Fitting a minibinder to a bAvd-like domain

A tyrosine sits at one end of this binding site, offering a broad ring to lean on and a hydroxyl for hydrogen bonding. It belongs to the target, a bAvd-like domain-containing protein from the Terrabacteria group, whose helices present a mix of aromatic, aliphatic and charged side chains.

Target sequence: MKELSVIQKTYDCIKWYVPIIERLPKIHKFSLGDRIINQLYDLLEGLIKAKYAKNKLPQLESLNTELDILRYQTRMLLDFNKISVERYEYAIKLLDEIGIELGGWIKKQREREN

Starting minibinder, 85 residues: SEAQREFRRANREFDEVLAHIFRLLEQLEEAVEALAHAHGGRRRELRRRIAELERQLDRAVRELRRLLVQAWRVYREIVREAERQ

The predicted pose of the binder on its target:
């Protein structure tokens, strides 16, 4: 069985978030919800671009910051009582899985550039 | 509804563009591997191919973002229409 790529994991993560965002009340849906969706799309795009970037390390390192923003935004969903603790924990697990692969990629890239 | 069909269409197109991106990344990986073993004119040819693949990837990524934005905008209209009824 082939190991899923970080890009595929990120797309699957987006698909998990979409129904949650769709169910938000309008006041949050088109504010916090839009920010989360755009942040997830930025993460996906950044990972794709990193595969062919000339200078990969700055691109990859900035994606850690984007993951942290997503963790913060996801915590806001919990704090506003829009997701359960169980859904919050699962969301963080998905983001952490992406972060582990990103961290491994950064480590490997640093070794190649030395 | 028509908006719902447009939403599903945009998502199908997104999946198609993403699949295309994976194929381009595979081709790029192959070209880079070949470049590591190439000499002379073959190296110049592979560099041209790599540059072309990179241009195609840039276009595909821009299309991917456009489809994402389009799908979400269509979804907002679906929600707004439902609230009016």

That tyrosine is target Y52. The binder's first helix runs past target I7, Y11, I48 and K51, while its second stretches from target Y52, across the acidic E45 and D42, to F30. All structures here are computed, and every gain or loss in binding is a prediction, not a measurement. Each trial makes one mutation in the best design so far, and only a mutation that ranks better is carried forward.

Q: Binder D58, in the second helix, lies against target Y52 and hydrogen-bonds to it. What does D58→Y do?

A: Predicted binding is far weaker, and the complex has no reliable modelled arrangement. The larger ring may crowd Y52 while giving up the aspartate's hydrogen bond.

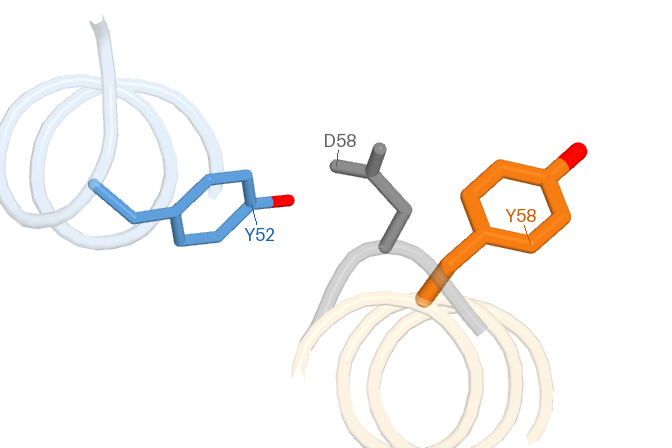
D58→Y beside target Y52, with the old side chain in gray, the new one in orange and the target residue in blue. Dashes in these pictures mark polar contacts in a single prediction; a bond that most other predictions lack is treated as absent in the text.

Q: What about D58→F, which replaces the same partner of target Y52 with a ring that has no hydroxyl?

A: It ranks far worse than the start, again without a trustworthy placement. Both aromatics fare badly, which suggests that the trouble is bulk or the missing carboxylate.

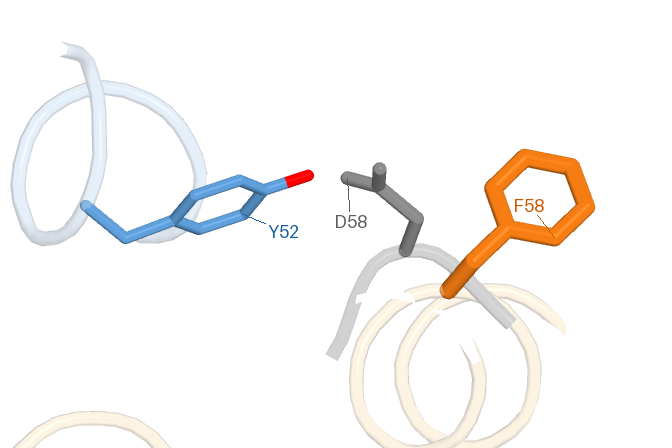
D58→F beside target Y52.

Q: In the first helix, binder D15 hydrogen-bonds to target Y11. How does D15→S fare?

A: The mutation is predicted to be neutral. Serine only grazes Y11, so the original hydrogen bond seems to add little in this design.

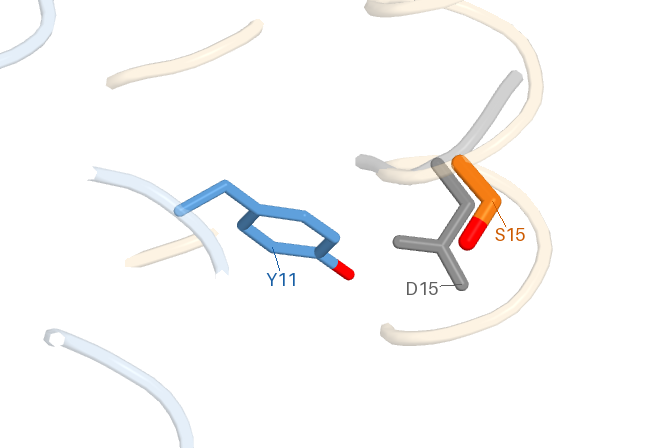
D15→S beside target Y11.

Q: Binder V61, in the second helix, nestles among target E45, I48 and K49. What follows from V61→W?

A: The variant scores far below the start, and how it would sit on the target is uncertain. A space that suits valine probably cannot hold tryptophan's double ring.

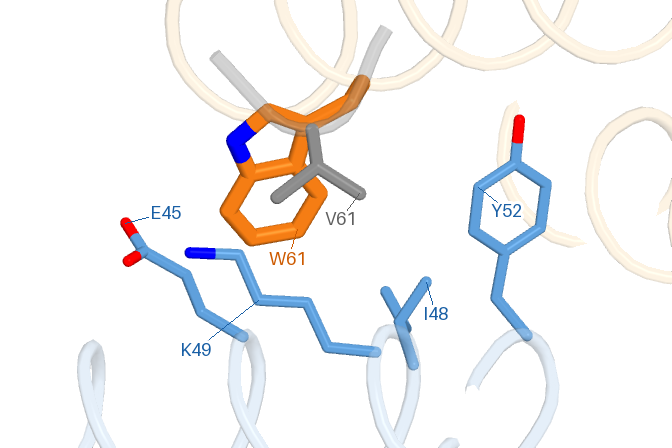
V61→W with target E45, I48, K49 and Y52.

Q: Binder L28, in the first helix, makes only glancing contact with target Y52. What happens with L28→H?

A: Predicted binding is far stronger, and this becomes the best design so far. Histidine settles against Y52, plausibly because a flat, polar ring complements tyrosine. Binder D58 stops packing against Y52, and binder W72 loses its hydrogen bond to target D34, so a better design need not keep every contact.

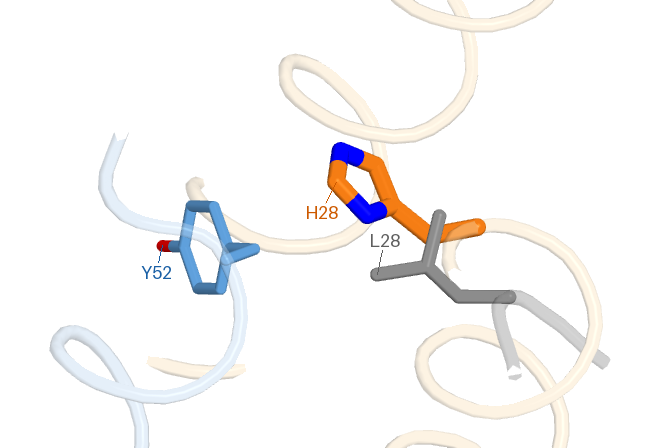
L28→H beside target Y52.

Q: Binder L68, in the second helix, rests on target Y41 and shares a backbone hydrogen bond with it. Does L68→I matter?

A: It ranks about level with the H28 design, so leucine stays. Isoleucine also lies against Y41, and binder W72 regains its bond to target D34. Either aliphatic shape appears adequate.

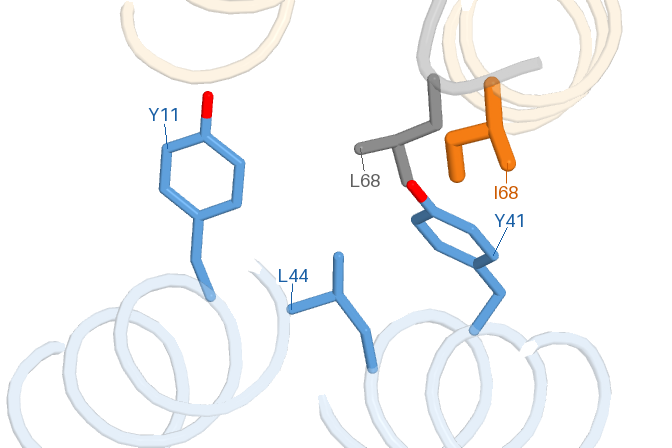
L68→I with target Y11, Y41 and L44.

Q: One turn along, binder W72 touches target V18, I21, E22 and I37. What is the effect of W72→Q?

A: The variant is predicted to bind far better, and Q72 is carried forward with H28. Glutamine hydrogen-bonds to target E22 and Y41. Although the patch is partly hydrophobic, a slimmer amide that satisfies these polar groups seems to suit it better than a bulky indole.

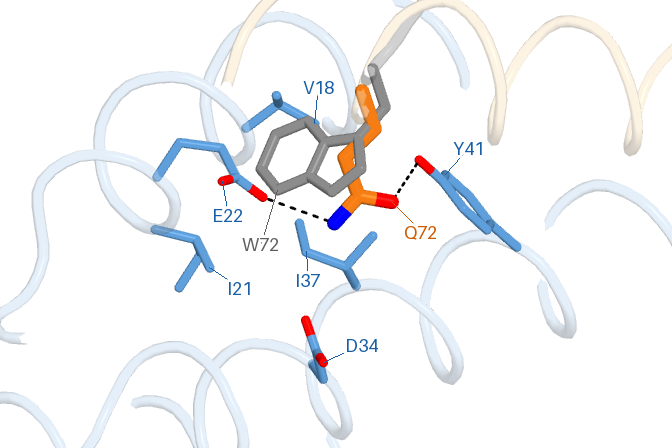
W72→Q with target V18, I21, E22, D34, I37 and Y41.

Q: Binder L57, in the second helix, leans on target Y52. How does L57→V compare?

A: It ranks worse than the best design so far. Valine still reaches Y52, but binder L25 loses touch with that ring. The shorter side chain may loosen the packing around the tyrosine.

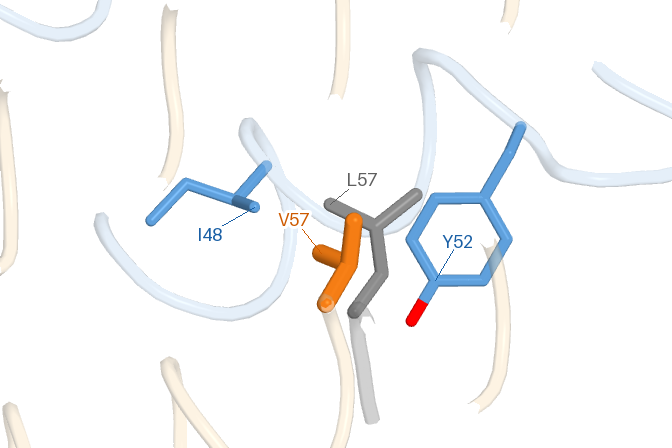
L57→V with target I48 and Y52.

Q: Binder E54, a turn earlier, also lies against target Y52. What comes of E54→L?

A: Predicted binding is weaker. Leucine keeps the Y52 contact, while binder V61 parts from target I48. A small shift of the helix could be responsible, as could the lost charge.

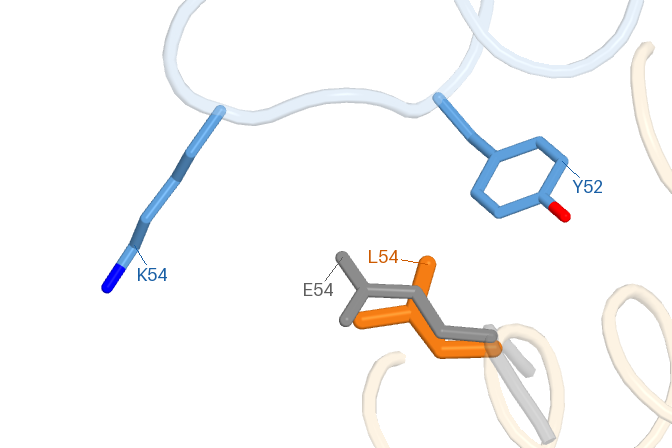
Binder E54→L with target Y52 and K54.

Q: Binder H28 sits against target Y52. What if H28→F exchanges one ring for another?

A: The mutation is predicted to be deleterious. Phenylalanine meets Y52 too, and the distant contact between binder V79 and target R23 disappears. Histidine outranks both leucine and phenylalanine here, hinting that its polarity or compact ring matters, though the contacts do not show how.

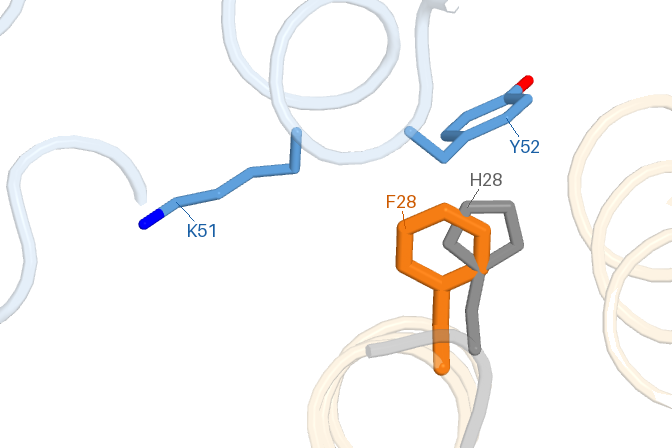
H28→F with target K51 and Y52.

Q: Binder R65, midway along the second helix, forms salt bridges with target D42 and E45, hydrogen-bonds to N38 and lies along Y41 and E45. What does R65→P do?

A: It ranks far worse. Proline holds no lasting contact with the target. Binder L68 also loses its backbone bond to target Y41, and binder R76 its salt bridge to target D34. Proline removes the positive charge and probably distorts the helix as well.

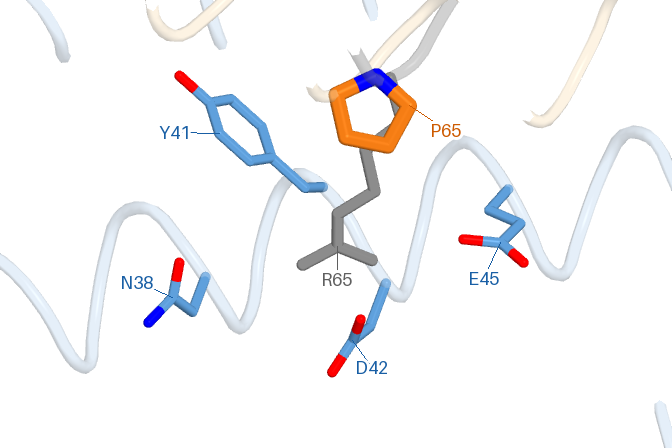
R65→P with target N38, Y41, D42 and E45.

Q: In the first helix, binder F22 touches target I7. Where does F22→L rank?

A: Predicted binding is essentially unchanged. Leucine contacts target L4 instead, apparently trading one hydrophobic contact for a comparable one.

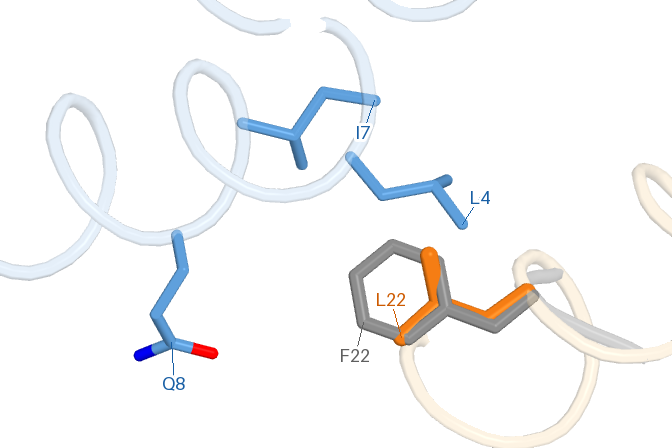
F22→L with target L4, I7 and Q8.

Q: Binder V79, late in the second helix, rests against target R23. What results from V79→D?

A: The variant is predicted to bind worse. Aspartate pairs with target K29 and touches F30, while binder F14 reaches target Y41 and binder E83 pairs with target K26. However, binder R65, L68 and Q72 lose hydrogen bonds to target N38, Y41 and E22, respectively. Those central losses probably outweigh the salt bridges gained at the edge.

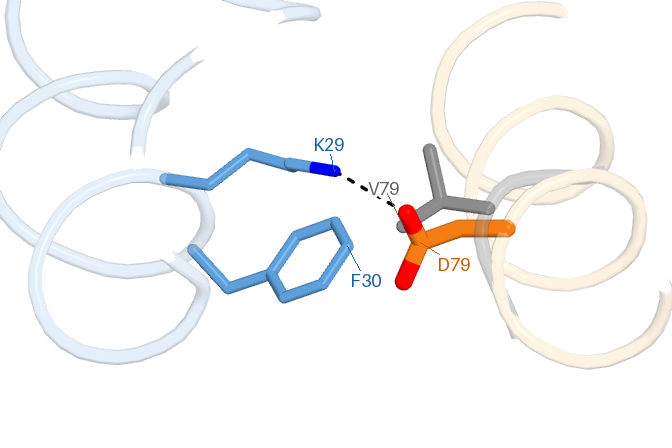
V79→D with target K29 and F30, the old binder overlaid on the new pose.

Q: Binder N11, in the first helix, just brushes target Y11. Does N11→I change the ranking?

A: The two designs score about alike. Isoleucine makes equally little contact, so the position may be too peripheral for added hydrophobicity to count.

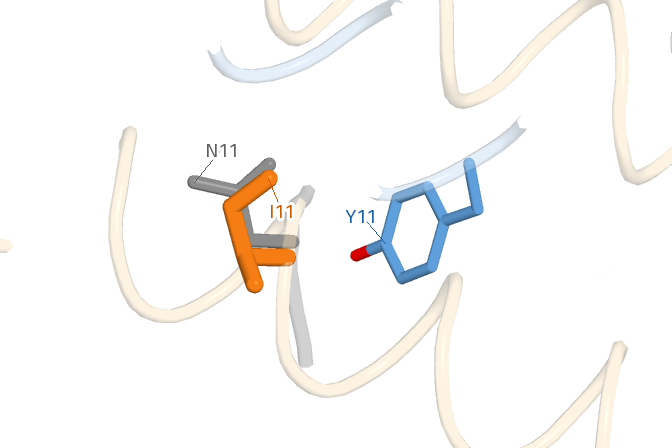
Binder N11→I beside target Y11.

Q: Binder R65 engages target N38, Y41, D42 and E45. How does R65→N, a change to a short, neutral amide, turn out?

A: Predicted binding is far weaker. Asparagine scarcely reaches E45, and the binder shifts. Binder F14, Q72 and V79 find new contacts, but L25 leaves target Y52, V61 leaves target I48 and L68 loses its backbone bond to target Y41. Together with the proline result, this points to a need for arginine's reach and charge.

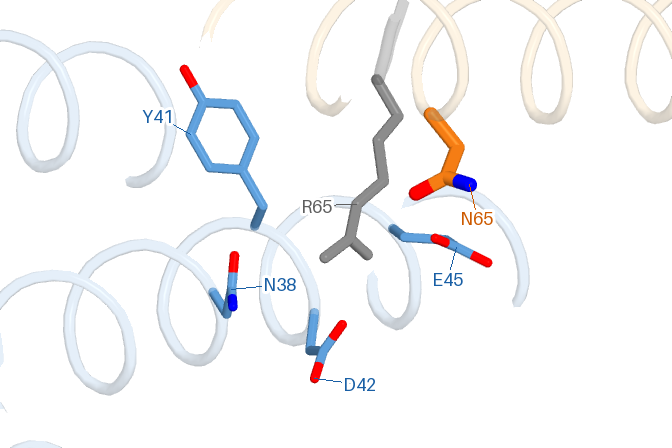
R65→N with target N38, Y41, D42 and E45.

Q: What happens when F22→K puts a charge where the binder's phenylalanine meets target I7?

A: The change is predicted to be neutral, and F22 remains. Lysine lies against target L4 and hydrogen-bonds to target Q8. With aromatic, aliphatic and charged residues ranking alike, this position is probably partly exposed.

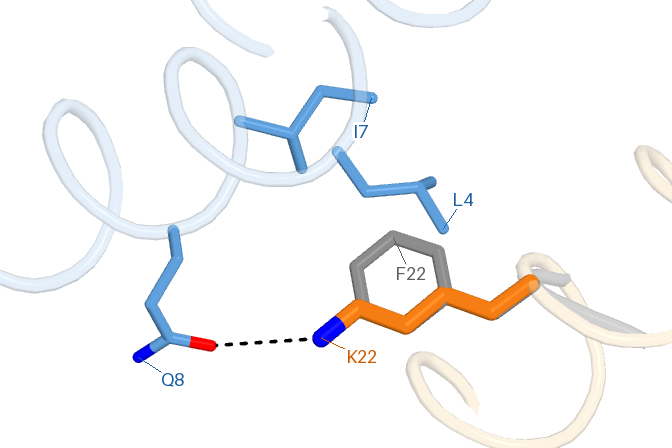
F22→K with target L4, I7 and Q8.

Q: Binder V61 now contacts target E45 and I48. How does V61→K fare?

A: It scores far below the best design so far. Despite the nearby glutamate, lysine finds no stable partner, and binder L25 separates from target Y52. Like tryptophan, lysine may simply be too large for this spot.

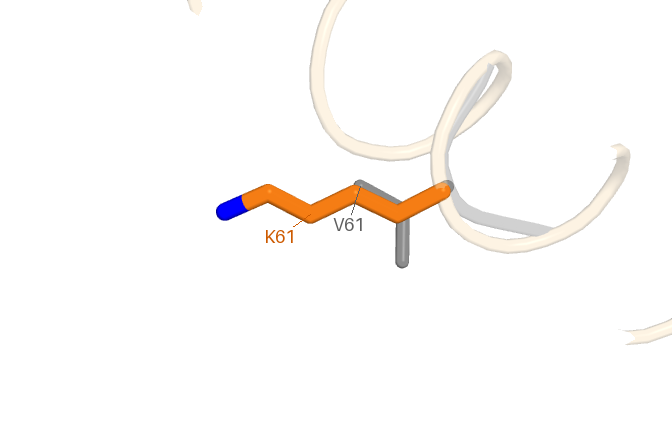
V61→K, with the old binder overlaid on the new pose and no target residue near enough to draw.

Q: Binder F14, in the first helix, lies against target Y11. What is the effect of F14→A?

A: The mutation is predicted to be beneficial and is kept. Alanine still touches Y11. Binder D15 gains a backbone hydrogen bond with Y11 and a salt bridge to target K15, while binder E29 pairs with target K51. Removing the ring likely lets the first helix settle closer.

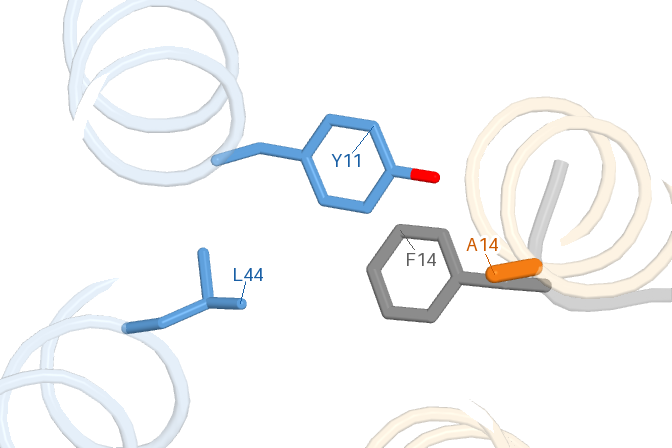
F14→A with target Y11 and L44.

Q: Binder Q4, early in the first helix, has no consistent contact with the target. What does Q4→E do?

A: Predicted binding stays about the same. Glutamate finds no steady partner either, presumably because it lies outside the interface.

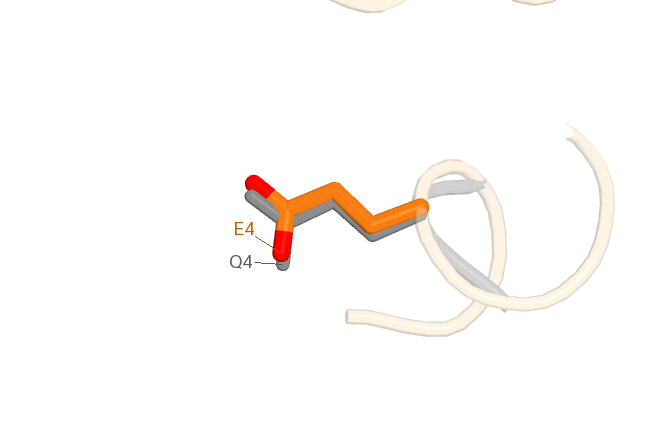
Q4→E, with no target residue near enough to draw.

The best design overall carries L28→H, W72→Q and F14→A. It ranks far better than the start, and its interface is predicted with confidence.

Final sequence: SEAQREFRRANREADEVLAHIFRLLEQHEEAVEALAHAHGGRRRELRRRIAELERQLDRAVRELRRLLVQAQRVYREIVREAERQ

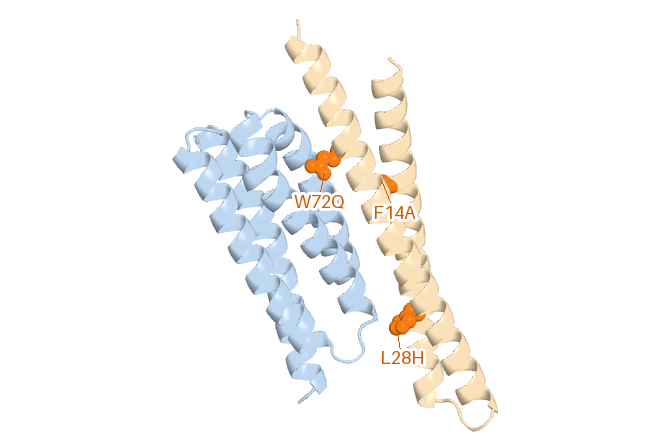
The whole final complex, with the target in pale blue, the binder in pale orange and the side chains that differ from the start as orange spheres.

At the center of this site, the predictions favor a long, positive side chain at binder position 65, where arginine reaches target D42 and E45. They also favor a compact valine at 61 against target I48, and glutamine at 72 to bond with target E22 and Y41. Around target Y52, the preferred binder residues are histidine at 28, glutamate at 54, leucine at 57 and aspartate at 58. Opposite target Y11, a small alanine at 14 is preferred to phenylalanine.

Binder positions 4, 11, 15 and 22 tolerate the substitutions tried, although D15 is tested only before A14 is present, and 68 accepts leucine or isoleucine. The predictions argue against aromatics at 58, bulky or long charged residues at 61, proline or asparagine at 65, and an aspartate at 79 that gains peripheral salt bridges while central hydrogen bonds are lost.